# Editing a nanobody against a carboxymuconolactone decarboxylase-like protein

The target is a carboxymuconolactone decarboxylase-like domain-containing protein from Actinomycetes.

Target sequence: MTPITSRKELAAAYQRIFAVVPPSLEVKESTYDNQGMGDVIDAIENTRMAVLEAGPMTPREVQLVQLGMCAVMAYDAGAGLHANAAIAHGATEADLLQVTQIAWVTAGAVGFNTAFTAVKNATK

Starting nanobody, numbered sequentially along the chain: EVQLQASGGGLVQPGGSLRLSCAASGITSSIYQMSWYRQAPGKQREVVATILTSGLTVYQDSVEGRFTISRDMAKNTVYLQMNSLKPEDTAVYFCNARSNTKGYLQYWGQGTQVTVSS

Structure prediction before any mutation:
């Protein structure tokens, strides 16, 4: 894996992995770059890409796992990101609905509601 | 509601050019990126090019240097200039817009067929 060293390369990686380049990404990058603190952003994002792309799970599997984890955390923005990314890598609506059920048996109504909202928004 | 209409597809010989247009209505300030996707028969839909509200552009490796995404803010229209077309670019092309609200909602236009063949 080639290290990401530019903001264009980072945006391309997000588009490839998530199908989404969140608007907060550009704001965070410029904010820290303007203070000379961009190296930490580079380190964090390179670690993310290595974890998400270098392991034995398919991209679809990785995103379904992250959807479930974000659902348990009640992290709406992350759940939305990962539901969209899962679809971009071939997840079906049925796959996503199973994640909502897994979130329910794991974390109750909070997990279910977070996952379900993300899934319904992503499959509109 | 955001509505997208794609046009400009057609039949072209290898090495030729086409310009796709995506006219958008109902665009809100929450739309933060617009993209062109393509889908060849039997394959999954894939992103080809993306343009952010900042003006930053991102391309799939196989089209970089050949395709250019751009927009006309006054007309709410996004374009894809496709040069040096190859048979492998043959696909139905779709335009897409994404909102930064409610889990990154997306909106799709109807597809326009691009066919590159002798």
């Amino acid at each position: 894996m080639t290290p990401i060293t530019s903001r264009k390369e980072l945006a391309a990686a997000y588009q490839r992995i998530f199908a989404v380049v969140p608007p907060s990404l550009e704001v965070k990058e410029s904010t820290y770059d303007n203070q000379g603190m961009g190296d930490v952003i580079d380190a964090i994002e390179n670690t993310r890409m290595a974890v998400l792309e270098a392991g034995p799970m398919t991209p679809r599997e990785v995103q379904l796992v992250q959807l479930g984890m974000c659902a348990v955390m009640a992290y709406d923005a992350g759940a939305g990101l990962h539901a969209n990314a899962a679809i971009a890598h071939g997840a079906t609506e049925a796959d996503l609905l199973q994640v909502t059920q897994i979130a329910w048996v794991t974390a109750g109504a909070v997990g279910f509601n977070t996952a379900f909202t993300a899934v319904k928004n992503a499959t509109k | 509601e955001v509505q997208l209409q794609a046009s400009g597809g057609g039949l072209v010989q290898p090495g030729g050019s086409l310009r796709l247009s995506c006219a958008a209505s109902g665009i809100t300030s929450s739309i933060y990126q617009m993209s062109w996707y393509r889908q060849a028969p039997g394959k999954q839909r894939e992103v080809v090019a993306t343009i952010l509200t900042s003006g930053l552009t991102v391309y799939q490796d196989s089209v970089e240097g050949r395709f250019t995404i751009s927009r006309d803010m006054a007309k709410n229209t996004v374009y894809l200039q496709m040069n040096s077309l190859k048979p492998e670019d043959t696909a139905v092309y779709f335009c897409n817009a994404r909102s930064n609200t409610k889990g990154y909602l997306q909106y799709w236009g109807q597809g326009t067929q691009v066919t590159v063949s002798s």

All structures and binding outcomes here are computed rather than measured, and may be mistaken.

1. Is the Q106R variant predicted to bind better than the starting design, our first template? No, it is predicted to bind worse. In CDR3, Q106 only grazes target N84 and A122, and the arginine variant cannot be placed reliably on the target. Such light contacts do not explain the loss. Q106 stays.

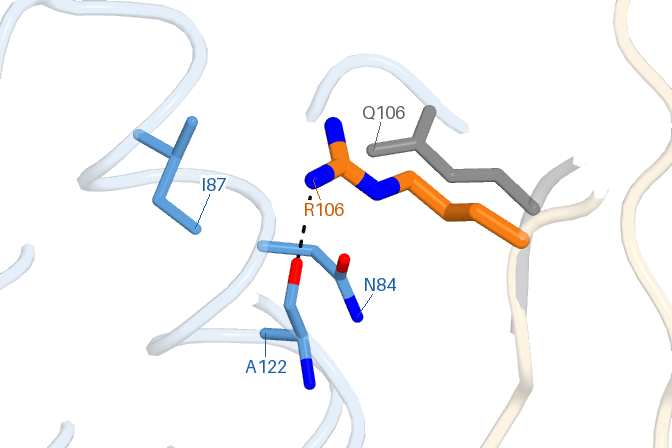
Q106R near target N84, I87 and A122, with the old side chain gray, the new one orange and target residues blue. Each close-up shows one of several predicted models, with close polar atoms joined by dashes; some don't hold up in repeat predictions, and the text doesn't count them.

2. Is S54E+L105F an upgrade over the template? No, it is a predicted downgrade. S54 in CDR2 hydrogen-bonds to target E26, and L105 in CDR3 rests against target N121. The variant's binding position is uncertain. A glutamate facing E26 would plausibly repel it, but the bulkier phenylalanine could also contribute. Neither edit is kept.

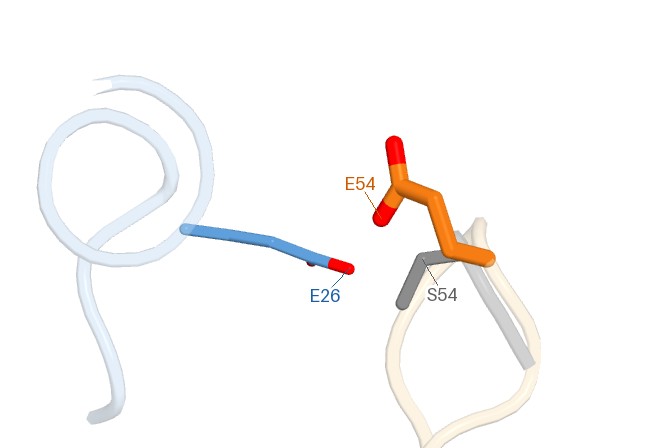
S54E beside target E26.

3. Does the S54N+Y104Q variant gain or lose affinity? It is predicted to lose affinity, and is set aside. The edits replace both the serine bonded to target E26 and the CDR3 ring lying against target V20, G80 and L81. No dependable model of the complex emerges. Polar glutamine probably suits that nonpolar patch poorly, though this round cannot separate the two edits.

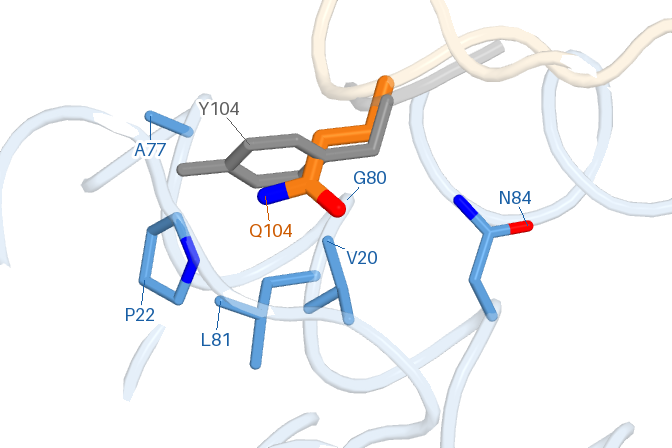
Y104Q among target V20, P22, A77, G80, L81 and N84.

4. If T101D goes into the binder, is the complex more or less stable? Less stable, by prediction, so the template is unchanged. T101 in CDR3 has no lasting contact with the target, and with a negatively charged aspartate there the binder has no clear placement. The contacts leave this result unexplained.

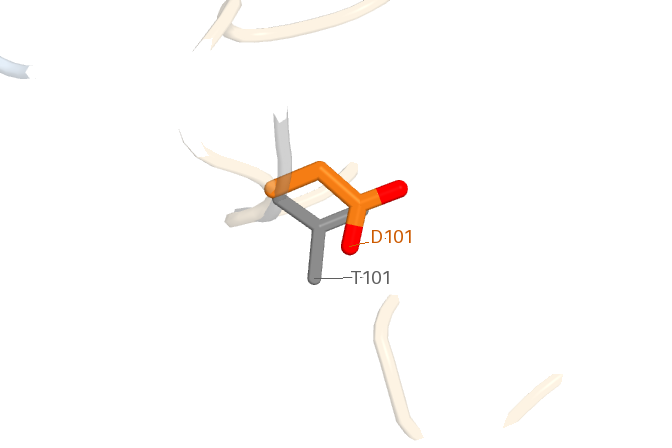
T101D, with no target residue close enough to draw.

5. Does the G103K+L105F variant hold onto the target as well as before? No, it is expected to hold less well, and both edits are dropped. In the template's CDR3, the G103 backbone hydrogen-bonds to target N84 while L105 meets target N121. Both edits add bulk, and lysine adds positive charge. Either might disturb the loop, but the variant's fit is too uncertain to tell.

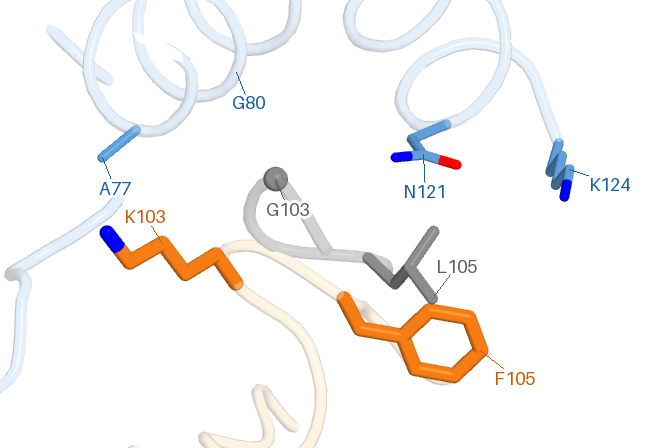
G103K+L105F with target A77, G80, N121 and K124.

6. Is the Y32E variant predicted to be the better binder? No, it is predicted to be worse, so Y32 remains. This CDR1 ring lies against target V20 and P23, whereas the variant settles into no trustworthy arrangement. Valine and proline offer a hydrocarbon surface, which likely welcomes an aromatic face more than a carboxylate that prefers water.

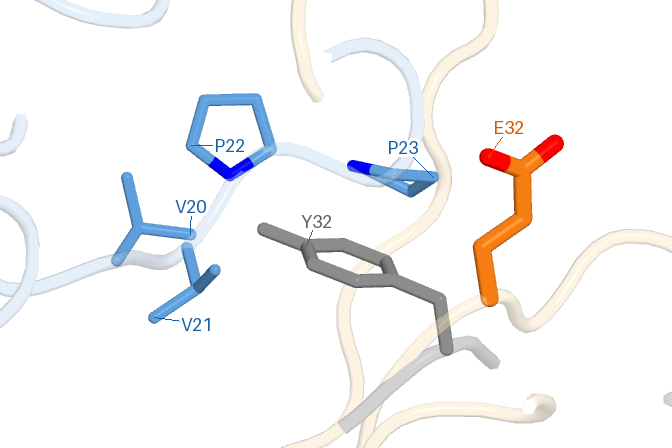
Y32E beside target V20, V21, P22 and P23.

7. Is L105M an upgrade for binding? No, it is predicted to be a sideways move. Methionine leans on target N121 as leucine does, and binder Y104 picks up a contact with target P22. These similarly sized nonpolar side chains seem interchangeable at this CDR3 position. The template keeps L105.

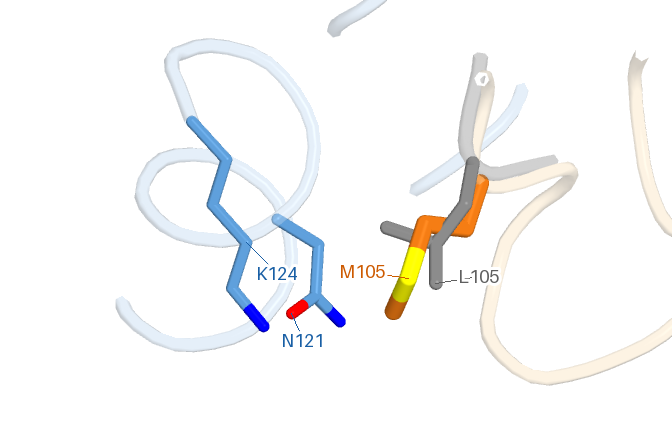
L105M near target N121 and K124.

8. Does V58Y raise or lower affinity compared with the template? It lowers the computed affinity and is discarded. V58 in CDR2 sits against A11, A12 and Q15 on a target helix. The variant gives no reliable bound structure, but alanines let a partner come close, so a space that fits valine may be too shallow for tyrosine.

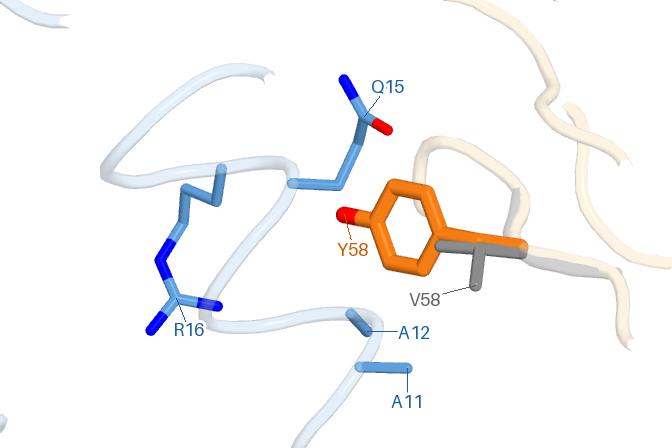
V58Y, laid onto the template's pose, with target A11, A12, Q15 and R16.

9. Would R98Y make the complex more or less stable? More stable, as modelled, and the variant becomes the template. R98 in CDR3 hydrogen-bonds to target N84 and the A19 backbone, and touches V20 and N84. Tyrosine gives up those bonds and lies against A19 and V20, suggesting that covering this nonpolar spot is worth more.

The loop's other contacts shift too. Binder T101 replaces N100 against target P23, while binder Y104 gains target P22 and takes over from G103 in making a backbone hydrogen bond to target N84.

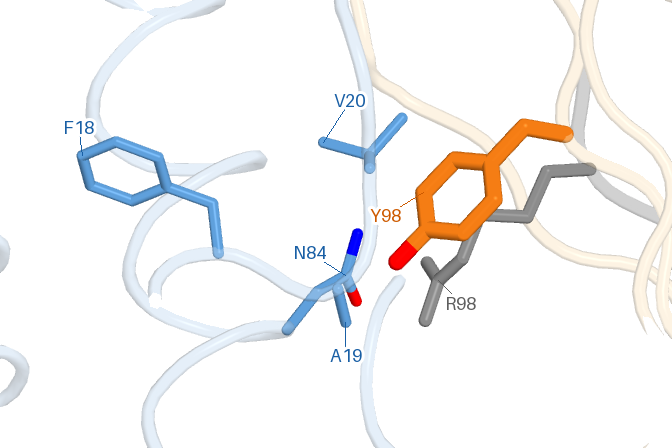
R98Y with target F18, A19, V20 and N84.

10. Does the binder hold on just as well with T101D+Y104N? No, its predicted hold is far weaker, and the template stands. In CDR3, T101 now touches target P23, and Y104 spreads across target V20, P22, A77 and L81. The variant finds no convincing position. Trading that broad ring for a small amide is a likely cause, although the aspartate may share the blame.

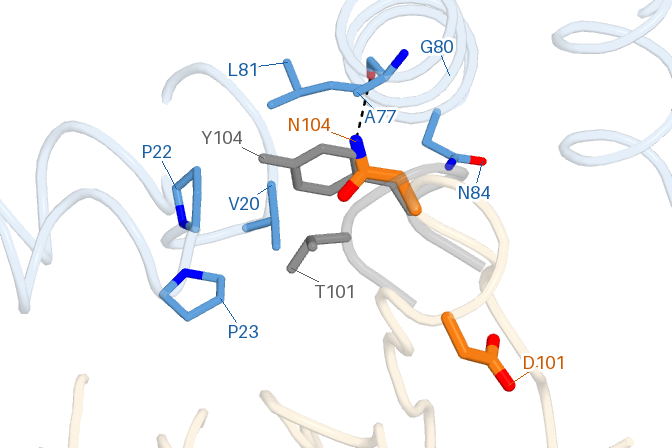
T101D+Y104N with target V20, P22, P23, A77, G80, L81 and N84.

11. Is Y104G predicted to make a better binder? No, a worse one, so Y104 is retained. Glycine preserves the backbone bond to target N84 but loses the ring's contacts with target V20, P22, A77 and L81. Binder L56 and T101 also let go of target K8 and P23, respectively. New hydrogen bonds, from binder Y98 to target N84 and between the backbones of binder G103 and target L81, apparently cannot make up for the lost packing.

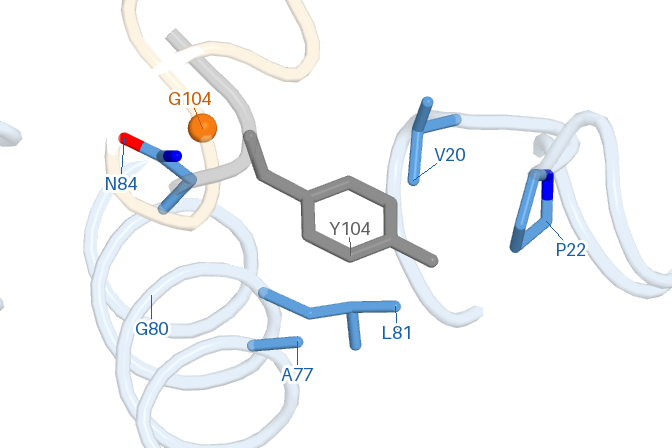
Y104G among target V20, P22, A77, G80, L81 and N84.

12. Is T101D+G103Y an upgrade over the template? Yes, it is a predicted upgrade, and both CDR3 edits carry forward. G103 merely brushes target G80, whereas Y103 reaches target D76 and T117. D101 maintains the contact with target P23, while binder Y32 loses target V20.

The surface covered by the new ring is a plausible source of the gain, since T101D alone fares worse in round 4. That round uses a different template, however, and without G103Y on its own neither edit can take the credit.

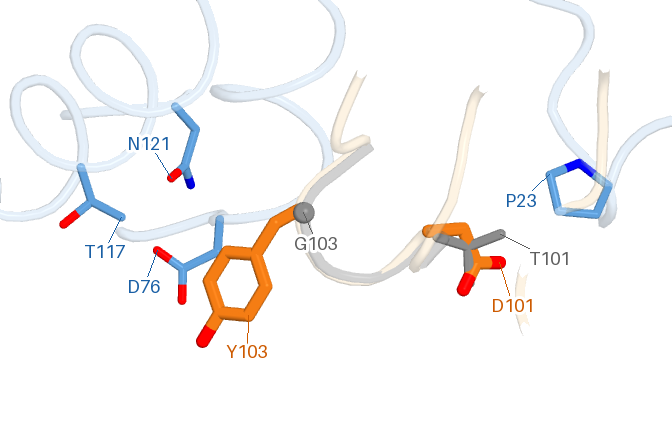
T101D+G103Y with target P23, D76, T117 and N121.

13. Does the Y32I+Y98L variant gain or lose affinity? It loses a great deal of predicted affinity, and both tyrosines stay. I32 in CDR1 still meets target P23, and L98 in CDR3 still meets target V20. Elsewhere, binder D101 leaves target P23 and binder Y103 gains target N121. Branched side chains may cover the same partners less fully than flat rings, but the contacts say little about why the drop is so large or which edit drives it.

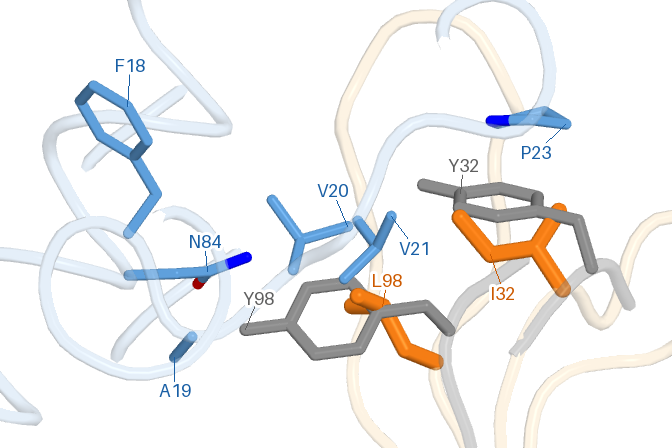
Y32I+Y98L with target F18, A19, V20, V21, P23 and N84.

14. With Y104F in the binder, is the complex more or less stable? It is predicted to be about equally stable. Phenylalanine keeps the contacts with target V20, P22, A77 and L81, along with the backbone bond to target N84. Together with round 11, this suggests that the ring matters and its hydroxyl is dispensable. The template retains tyrosine.

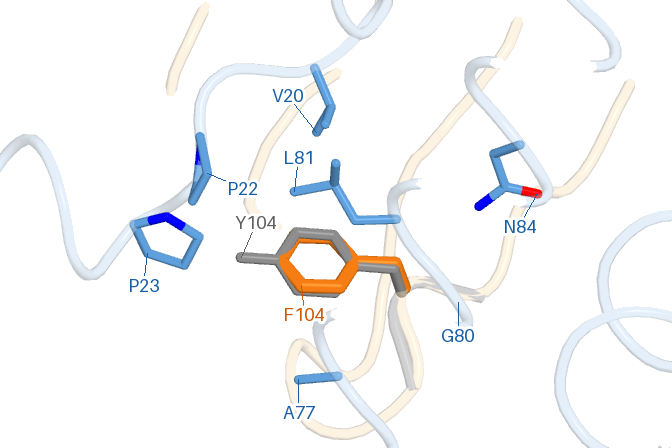
Y104F among target V20, P22, P23, A77, G80, L81 and N84.

15. Does the S35T+T50D variant hold the target as well as the template does? No, its computed hold is much weaker, and neither edit is adopted. Position 35 in CDR1 only skims target Q15, before and after. In CDR2, D50 still touches target Q15 but lacks the hydrogen bond that T50 makes to it. A charge enclosed without that bond could be costly, though an effect of S35T cannot be excluded.

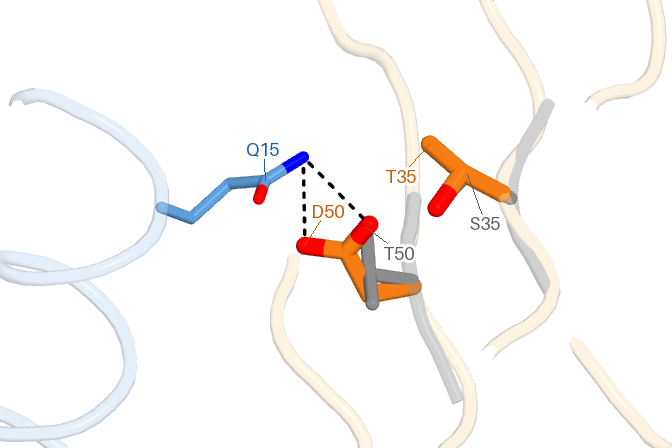
S35T+T50D beside target Q15.

16. Is the Y98W variant predicted to be the better binder? Yes, it is predicted to bind better and becomes the template. Y98 in CDR3 now rests only on target V20, while tryptophan spans A19, V20 and N84 and hydrogen-bonds to the A19 backbone. Its larger ring carries an NH donor, so it seems to combine tyrosine's packing with a bond like the original arginine's. Binder Y32 also regains target V20, binder Y104 meets target G80, and framework Y37 hydrogen-bonds to target Q15.

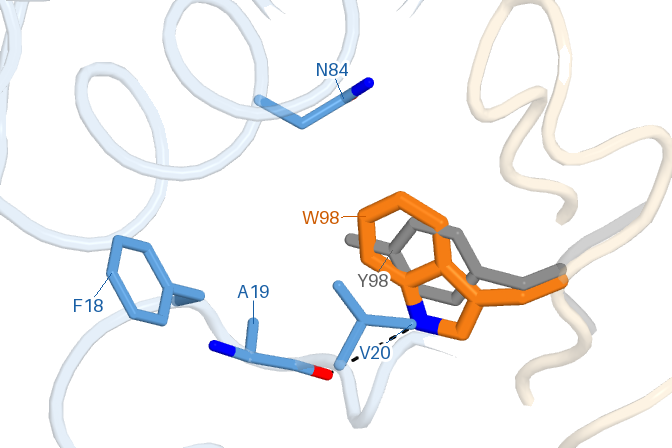
Y98W with target F18, A19, V20 and N84.

The best design overall carries R98W+T101D+G103Y relative to the start. It is predicted to bind far better, and its interface is modelled with confidence.

Final sequence: EVQLQASGGGLVQPGGSLRLSCAASGITSSIYQMSWYRQAPGKQREVVATILTSGLTVYQDSVEGRFTISRDMAKNTVYLQMNSLKPEDTAVYFCNAWSNDKYYLQYWGQGTQVTVSS

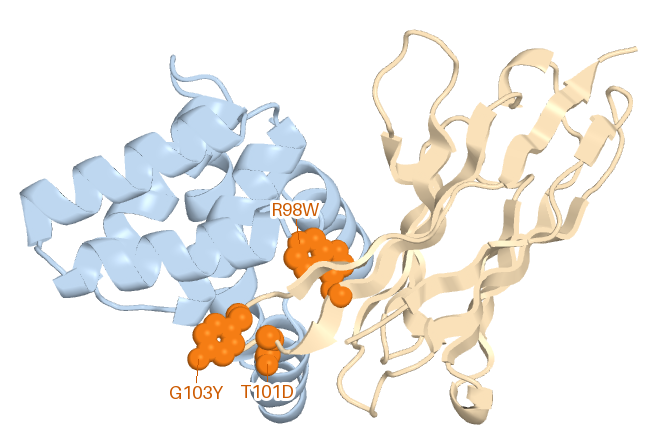
The whole final complex, with the target pale blue, the binder pale orange and side chains that differ from the start as orange spheres.

For this target, the predictions favor aromatic rings over its A19 to P23 loop and the neighboring helical surface. Binder position 98 does best with tryptophan, then tyrosine, then arginine. Position 104 takes tyrosine or phenylalanine, bridging the target loop to A77 and L81, and binder Y32 covers target V20 and P23. Binder Y103, favored together with D101, extends the interface to target D76 and T117.

Around these rings, the predictions favor keeping small, neutral hydrogen-bonding residues at binder positions 50 and 54, facing target Q15 and E26. They also favor compact valine at 58, leucine or methionine at 105, and glutamine at 106, which ends up bonded to target N84. Binder Q33, never edited, bonds to target Q15 and the backbone of A19 and V21.

The changes to avoid are removing the interface rings, or placing glutamate at 32, a bulky ring at 58 or arginine at 106. Negative charge at 50 or 54, lysine at 103 and phenylalanine at 105 also look unfavorable, though that evidence comes only from paired edits.